Side-chain swaps in a nanobody against a DUF3499 family protein

The target, a DUF3499 family protein from Actinomycetota: MSRRCARPGCGQPADTTLSYDYAQRLVWLDDLHFDNSPANHDLCRRHADRTQPPKGWELRDRRSAAQAAVTLTFAS

The starting nanobody, numbered sequentially rather than by an antibody scheme: EVQLQASGGGLVQAGGSLRLSCAASRSIAGDVLLGWYRQAPGKQRELVASIDFNGLVKYPDSVKGRFAISRDNAENTVYLQMNSLKPEDTAVYYCNTIDSRGRSFWGQGTQVTVSS

The predicted pose of the binder on its target:
């Protein structure tokens, strides 16, 4: 049982939680939450990467993928 | 601002289908959330379907698999396809939009009555 992308027609496994703050006009992207909240949307990486906020809104991406994308280890 | 006109309600037997329409007086392509709500006598208004600006949809368990929301931005219209209707679905159905500034607008309701 895997959580799937909420985009109609996609069906890929989800790895991102999308949520909205309407009062502050924010769109949040987070690593997939452990809790499956009905207030949020699950997205696959592809659809999460292509998310754009509505005009006048801000997108805040808190996913760890950029932090984990490249790890350089140097002997010191 | 936007004016929303809901239509398509009526009397239908259990197991039947209806398609509700909500026509907007302006483009809804930029609206953040479009939704259908319902209210039965003596009950609070509840969400039955929403579609956001990304095309993501939500349904409560009571209608999941039976109802489908969609939007036609070219016609500035939001639809609710209701299949396998039950007497418990009897209510006044309202459409709603949230614009890009976070303002909420409601249409007039359309009555749906499901007889056994």
């Amino acid at each position: 049982m895997s959580r799937r992308c909420a985009r109609p027609g996609c069906g890929q496994p989800a790895d991102t939680t999308l949520s909205y703050d309407y009062a502050q006009r924010l769109v949040w992207l987070d690593d997939l939450h452990f809790d499956n909240s009905p207030a949020n949307h699950d997205l696959c990486r592809r659809h999460a990467d292509r998310t754009q906020p509505p005009k006048g809104w801000e997108l805040r991406d808190r996913r760890s993928a950029a932090q984990a994308a490249v790890t350089l280890t140097f002997a010191s | 601002e936007v004016q929303l006109q809901a239509s398509g309600g009526g009397l239908v037997q259990a197991g039947g289908s209806l398609r509700l329409s909500c026509a907007a007086s302006r483009s809804i392509a930029g609206d953040v959330l479009l939704g259908w709500y319902r209210q039965a006598p003596g009950k609070q208004r509840e969400l039955v379907a929403s579609i956001d600006f990304n095309g993501l949809v939500k349904y409560p368990d009571s209608v999941k698999g039976r109802f489908a929301i969609s939007r036609d931005n070219a016609e500035n219209t939001v639809y609710l396809q209701m299949n396998s209707l039950k007497p418990e679905d009897t209510a006044v159905y309202y459409c709603n939009t949230i614009d890009s500034r976070g303002r909420s607008f409601w249409g007039q309701g359309t009555q749906v009555t499901v007889s056994s």

All structures and effects on binding described here were computed, so they are presumably reasonable guesses and not measurements.

1. The first variant changed the binder's CDR2 loop, with tyrosine in place of Asp52, tyrosine in place of Phe53 and arginine in place of Gly55. Predicted affinity fell. Neither the starting design nor the variant could be placed reliably on the target, so no contacts explain the drop. The starting design remained the baseline, the best design so far and the one receiving the next swaps.

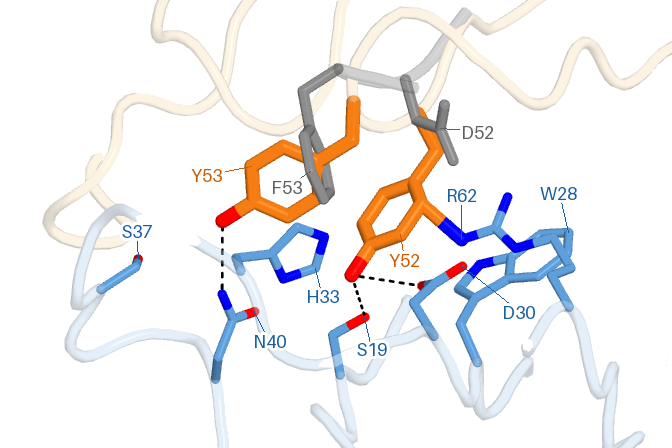
Tyrosines in place of Asp52 and Phe53 near target Trp28, His33 and Asn40, with the old binder overlaid on the new pose, old side chains gray, new ones orange and target residues blue. Here and below, any dashes link polar atoms that lie close in one sampled model; the discussion ignores those that don't recur across predictions.

2. Isoleucine in place of the binder's Asn54 left predicted affinity about the same. This swap traded a polar amide in CDR2 for a branched hydrocarbon, but the binding arrangement was uncertain with either residue. The baseline kept its asparagine.

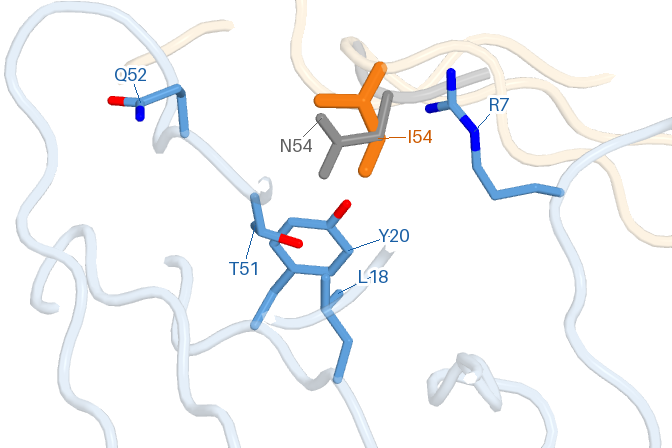
Isoleucine in place of Asn54, with target Arg7, Leu18, Tyr20, Thr51 and Gln52.

3. Next came aspartate in place of Asn54 and aspartate in place of Gly55. The predicted effect was neutral. Even with added negative charge in CDR2, the binder had no dependable position on the target, and neither swap was kept.

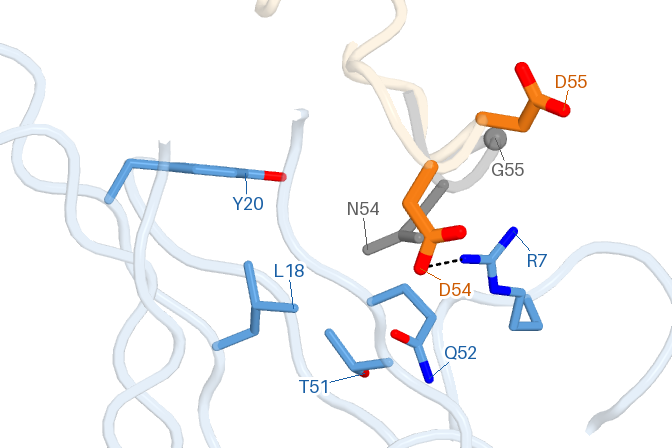
Aspartates in place of Asn54 and Gly55, with target Arg7, Tyr20, Thr51 and Gln52.

4. With asparagine in place of Asp52 and histidine in place of Leu56, both in CDR2, predicted affinity rose sharply. A well-defined complex now emerged. The binder's Asn52 hydrogen-bonded to target Tyr20 and rested against target His41, while its His56 lay against target Ala6, Arg7, His41 and Leu43. A neutral amide may be easier to bury beside these rings than a charged carboxylate, although the gain cannot be assigned to either swap alone. This variant became the baseline.

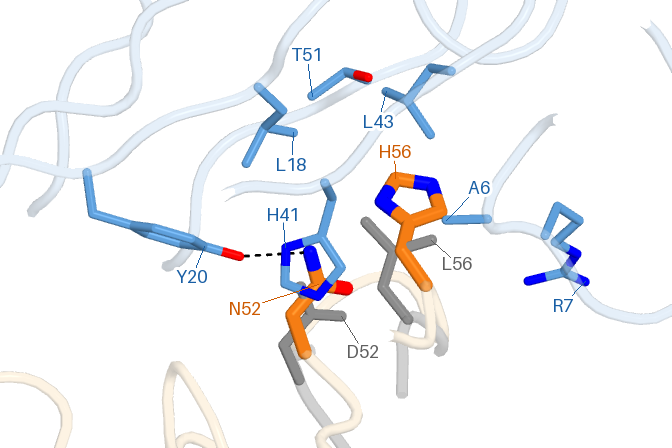
Asparagine in place of Asp52 and histidine in place of Leu56, with target Ala6, Tyr20, His41 and Leu43.

5. This variant touched all three binding loops, with asparagine in place of Val32, proline in place of Ser50 and alanine in place of Ser100. Predicted affinity was far lower, and the binder's placement became uncertain. In the baseline, Val32 of CDR1 had nestled against target Tyr20, Pro54 and Trp57. Binder Ser50 had hydrogen-bonded to target His41, and the backbone of binder Ser100 to target Trp57. Asparagine may suit that largely nonpolar patch poorly, and proline both lacks serine's hydroxyl and constrains the backbone, but the cause was not isolated. The swaps were dropped.

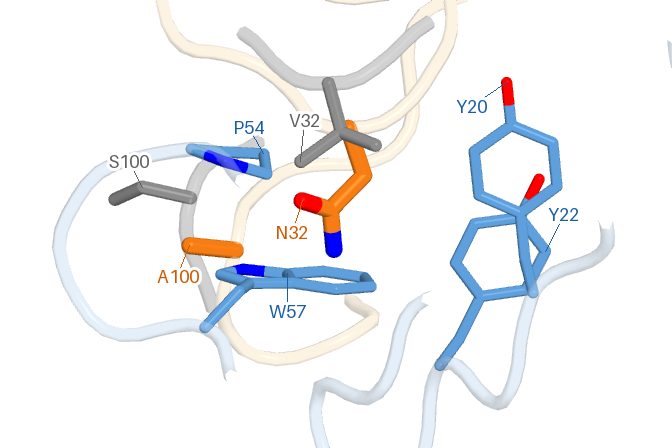
Asparagine in place of Val32 and alanine in place of Ser100, overlaid on the earlier pose with target Tyr20, Pro54 and Trp57.

6. Glutamate in place of Phe53, together with arginine in place of Val57, had a strongly negative predicted effect. The binder's Phe53 had sat among target Tyr20, Val27, Pro53 and Pro54. Its Val57 had touched target Pro8 and formed a backbone-to-backbone hydrogen bond with target Ala6. The variant yielded no reliable complex, plausibly because charged groups are costly to bury against such nonpolar surfaces. The baseline stood.

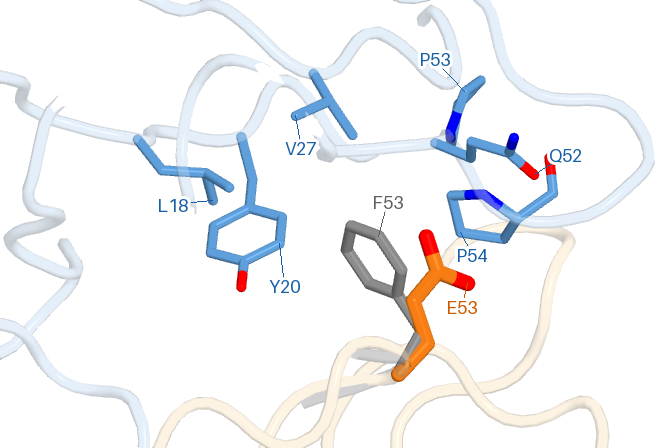
Glutamate in place of Phe53, overlaid on the earlier pose with target Tyr20, Val27, Pro53 and Pro54.

7. The next variant combined isoleucine in place of Phe53, aspartate in place of Asn54 and leucine in place of Gly102. Predicted affinity fell steeply, and the defined binding arrangement was lost. Previously, the backbone of binder Asn54 had hydrogen-bonded to target Arg7, and Gly102 in CDR3 had only grazed target Tyr22 and Trp57. Isoleucine may have been a poor substitute for the flat ring of Phe53, or leucine too bulky at position 102. None of the swaps was retained.

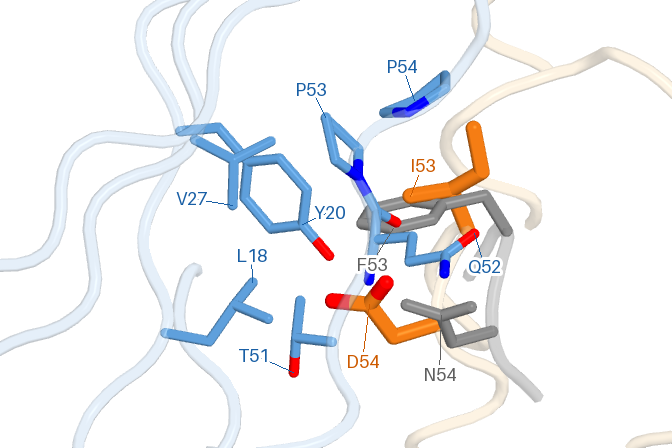
Isoleucine in place of Phe53 and aspartate in place of Asn54, overlaid on the earlier pose with target Tyr20, Val27 and Gln52.

8. Alanine in place of Val57, alone in CDR2, made predicted affinity much lower. The binder could no longer be positioned with confidence. Alanine has the backbone groups needed to bond with target Ala6, but lacks the branches with which valine met target Pro8. That packing probably helped hold this stretch of the binder in place. Valine stayed in the baseline.

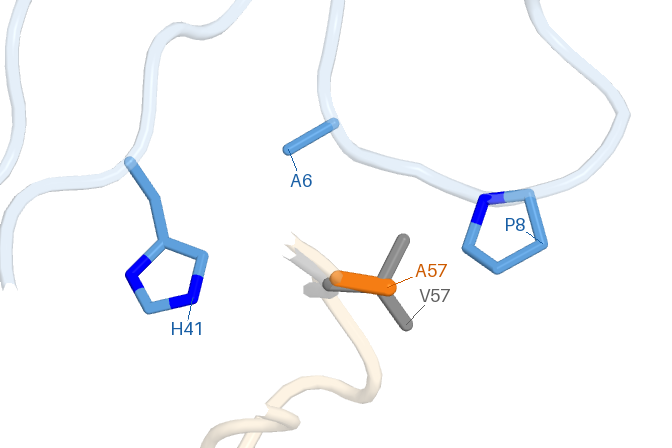
Alanine in place of Val57, with target Ala6, Pro8 and His41.

9. With methionine in place of Val32, phenylalanine in place of His56 and tryptophan in place of Ser100, predicted affinity hardly moved. Each new side chain reached further: Met32 to target Tyr22, Phe56 to target Leu18 and His47, and Trp100 to target Arg25. However, the hydrogen bonds from binder Ser50 to target His41 and from the backbone of binder Asn54 to target Arg7 disappeared. Extra packing and lost polar contacts may have cancelled out. The baseline was unchanged.

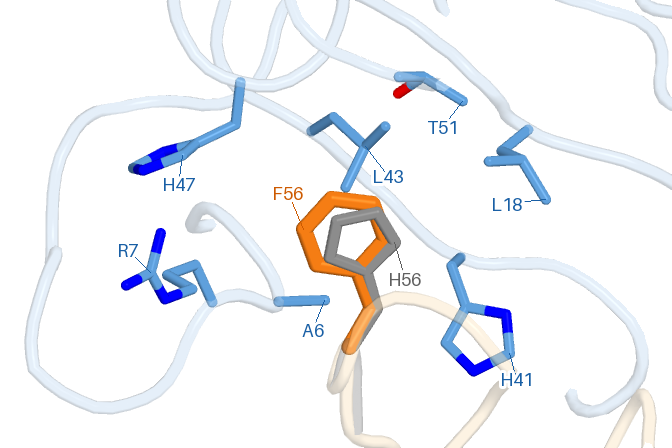
Phenylalanine in place of His56, with target Leu18, His41, Leu43 and His47.

10. Alanine in place of Gly102, in CDR3, had a large positive predicted effect. Glycine had scarcely reached target Tyr22 and Trp57, whereas alanine settled against Tyr22. The added methyl group may have filled a small gap and restrained the loop. Contacts also shifted in CDR2: binder Phe53 now touched target Gln52, and binder Asn54 hydrogen-bonded to that residue's backbone, while binder Ser50 lost its bond to target His41. Ala102 joined Asn52 and His56 in the new baseline.

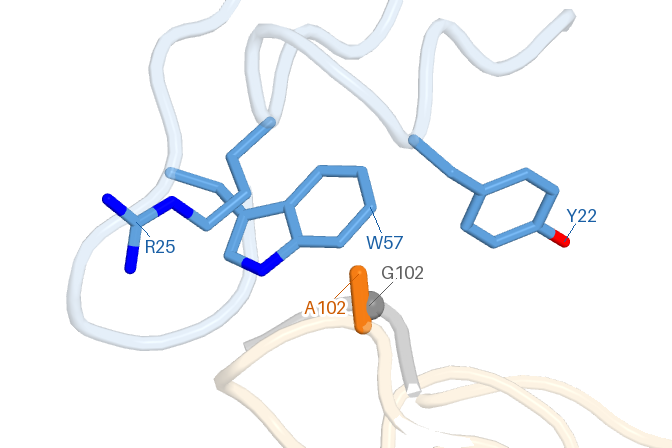
Alanine in place of Gly102, with target Tyr22, Arg25 and Trp57.

11. This variant carried tryptophan in place of His56, arginine in place of Ile98 and valine in place of Arg101. Predicted affinity fell a long way. Binder Trp56 reached target Arg7, Leu18 and His47 but left His41. In CDR3, Arg98 still lay against target Tyr22, and Val101 only brushed target Arg25, as arginine had. The binder also lost its contacts with target Gln52 and the hydrogen bond from its Lys58 to the backbone of target Asn40. The bulky indole may have displaced CDR2, though the other swaps could share responsibility. All were discarded.

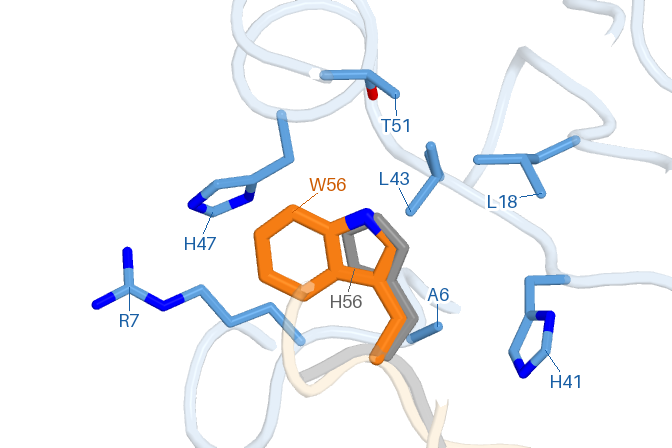
Tryptophan in place of His56, with target Arg7, Leu18, His41 and His47.

12. Aspartate in place of Asn54, alanine in place of His56 and asparagine in place of Ser100 gave higher predicted affinity. Binder Asp54 kept the backbone hydrogen bond to target Arg7 and added a salt bridge with its positive side chain. The smaller Ala56 still touched target Ala6 and His41, though no longer Leu43. In CDR3, Asn100 preserved the backbone bond to target Trp57 and gained a hydrogen bond to the backbone of target Lys55. Contacts with target Gln52 were lost, but binder Ser50 regained its bond to target His41 and binder Phe53 met target Thr51. The new polar contacts plausibly helped, although no swap can be credited alone. All three entered the baseline.

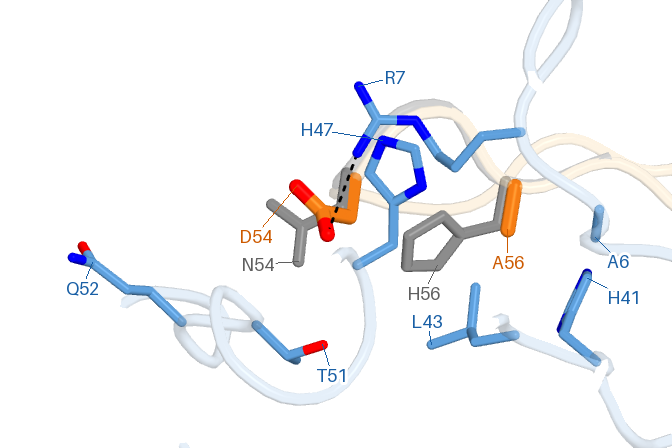
Aspartate in place of Asn54 and alanine in place of His56, with target Ala6, Arg7, His41 and Leu43.

13. Aspartate in place of Gly55 brought no appreciable change in predicted affinity. Like glycine, it only skimmed target Ala6, Arg7 and Pro8. A charge placed near an opposite charge need not pair with it, and no salt bridge appeared at this CDR2 position. The baseline kept glycine.

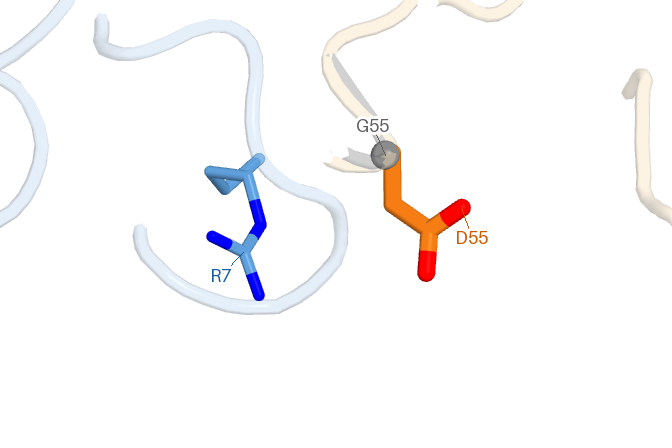
Aspartate in place of Gly55, with target Arg7.

14. With methionine in place of Leu33, isoleucine in place of Ala56 and leucine in place of Val57, the predicted effect was strongly negative. Met33 in CDR1 pressed on target Tyr20, which leucine had hardly touched, and binder Ile56 added contact with target Leu43. Binder Leu57 still met target Pro8, but its backbone bond to target Ala6 was gone, as was the bond from binder Ser50 to target His41. The changed hydrophobic side chains may have pushed these hydrogen-bonding partners out of alignment. The variant was set aside.

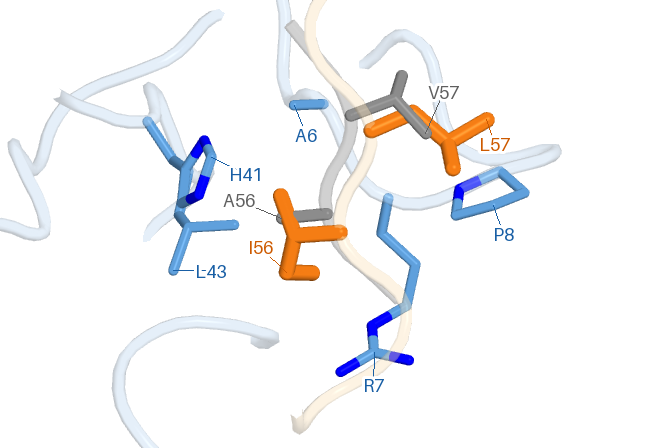
Isoleucine in place of Ala56 and leucine in place of Val57, with target Ala6, Pro8, His41 and Leu43.

15. Glutamate in place of Asp54 left predicted affinity essentially level. The longer residue kept the backbone bond to target Arg7 but gave up the salt bridge, instead touching target Thr51 and hydrogen-bonding to the backbone of target Gln52. This suggests that the position can use alternative partners to similar effect. Aspartate remained in the baseline.

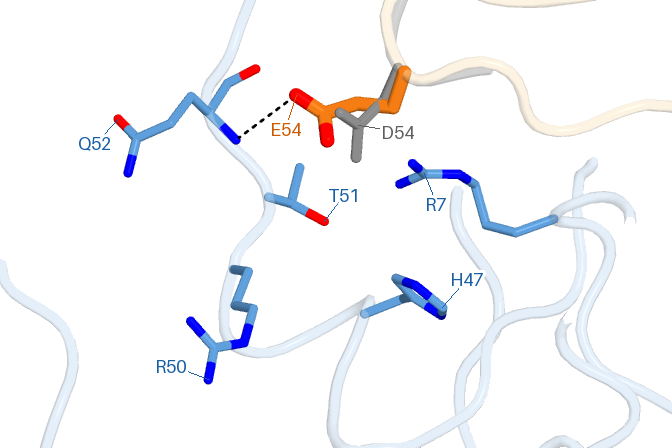
Glutamate in place of Asp54, with target Arg7, Thr51 and Gln52.

16. This variant had valine in place of Asn52, tyrosine in place of Phe53 and alanine in place of Val57. Predicted affinity was far lower. Binder Val52 touched target Tyr20 and His41 but lacked the hydrogen bond to Tyr20, and binder Tyr53 lost contact with target Val27 and Thr51. Binder Ala57 kept the backbone bond to target Ala6 but no longer reached Pro8. Although the binder's Val32 and Asp54 gained contacts, its Ser50 and Lys58 lost hydrogen bonds to target His41 and Asn36, respectively. Ala57 had already been damaging alone, so the cost of the other swaps is unclear. The baseline held.

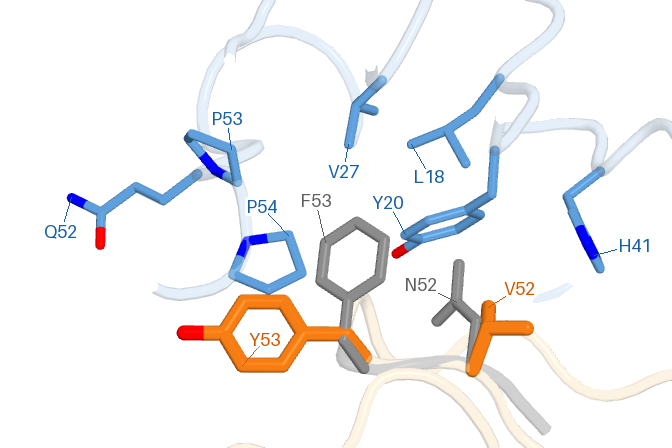
Valine in place of Asn52 and tyrosine in place of Phe53, with target Tyr20, Val27, His41 and Pro54.

The best design overall was variant 12, with a confidently modelled interface and far higher predicted affinity than the start. It carried asparagine in place of Asp52, aspartate in place of Asn54, alanine in place of Leu56, asparagine in place of Ser100 and alanine in place of Gly102.

Its sequence: EVQLQASGGGLVQAGGSLRLSCAASRSIAGDVLLGWYRQAPGKQRELVASINFDGAVKYPDSVKGRFAISRDNAENTVYLQMNSLKPEDTAVYYCNTIDNRARSFWGQGTQVTVSS

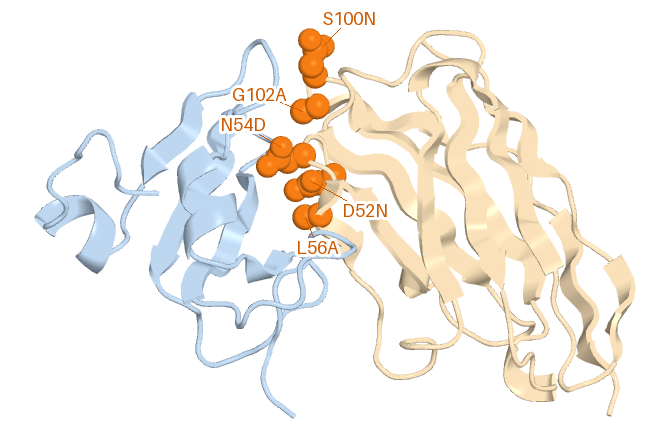
The whole final complex, with the target pale blue, the binder pale orange and side chains that differ from the start as orange spheres.

Against this target, the predictions favor an interface carried mainly by CDR2. The clearest evidence, from single swaps, supports valine at binder position 57 against target Pro8 and, in CDR3, alanine at 102 against target Tyr22. Combined swaps point to a neutral amide at 52 bonding with target Tyr20, phenylalanine at 53 in the target's Tyr20, Val27, Pro53 and Pro54 patch, and serine at 50 facing target His41. Alanine suffices at binder position 56, either acidic residue serves at 54 near target Arg7, and asparagine at 100 can reach the backbone of target Lys55. Around this core, the binder's nonpolar Val32, Leu47 and Ile98 cover target aromatic rings and prolines, while its Lys58 hydrogen-bonds to target Asn36, Ser37 and Asn40.

The predictions disfavor shrinking binder Val57. Less certainly, because these swaps came in combinations, they disfavor charge at 53 or 57, leucine at 57, proline at 50, asparagine at 32, tryptophan or isoleucine at 56 and leucine at 102. Overall they favor a close fit that preserves CDR2's hydrogen bonds over added bulk that touches more of the target.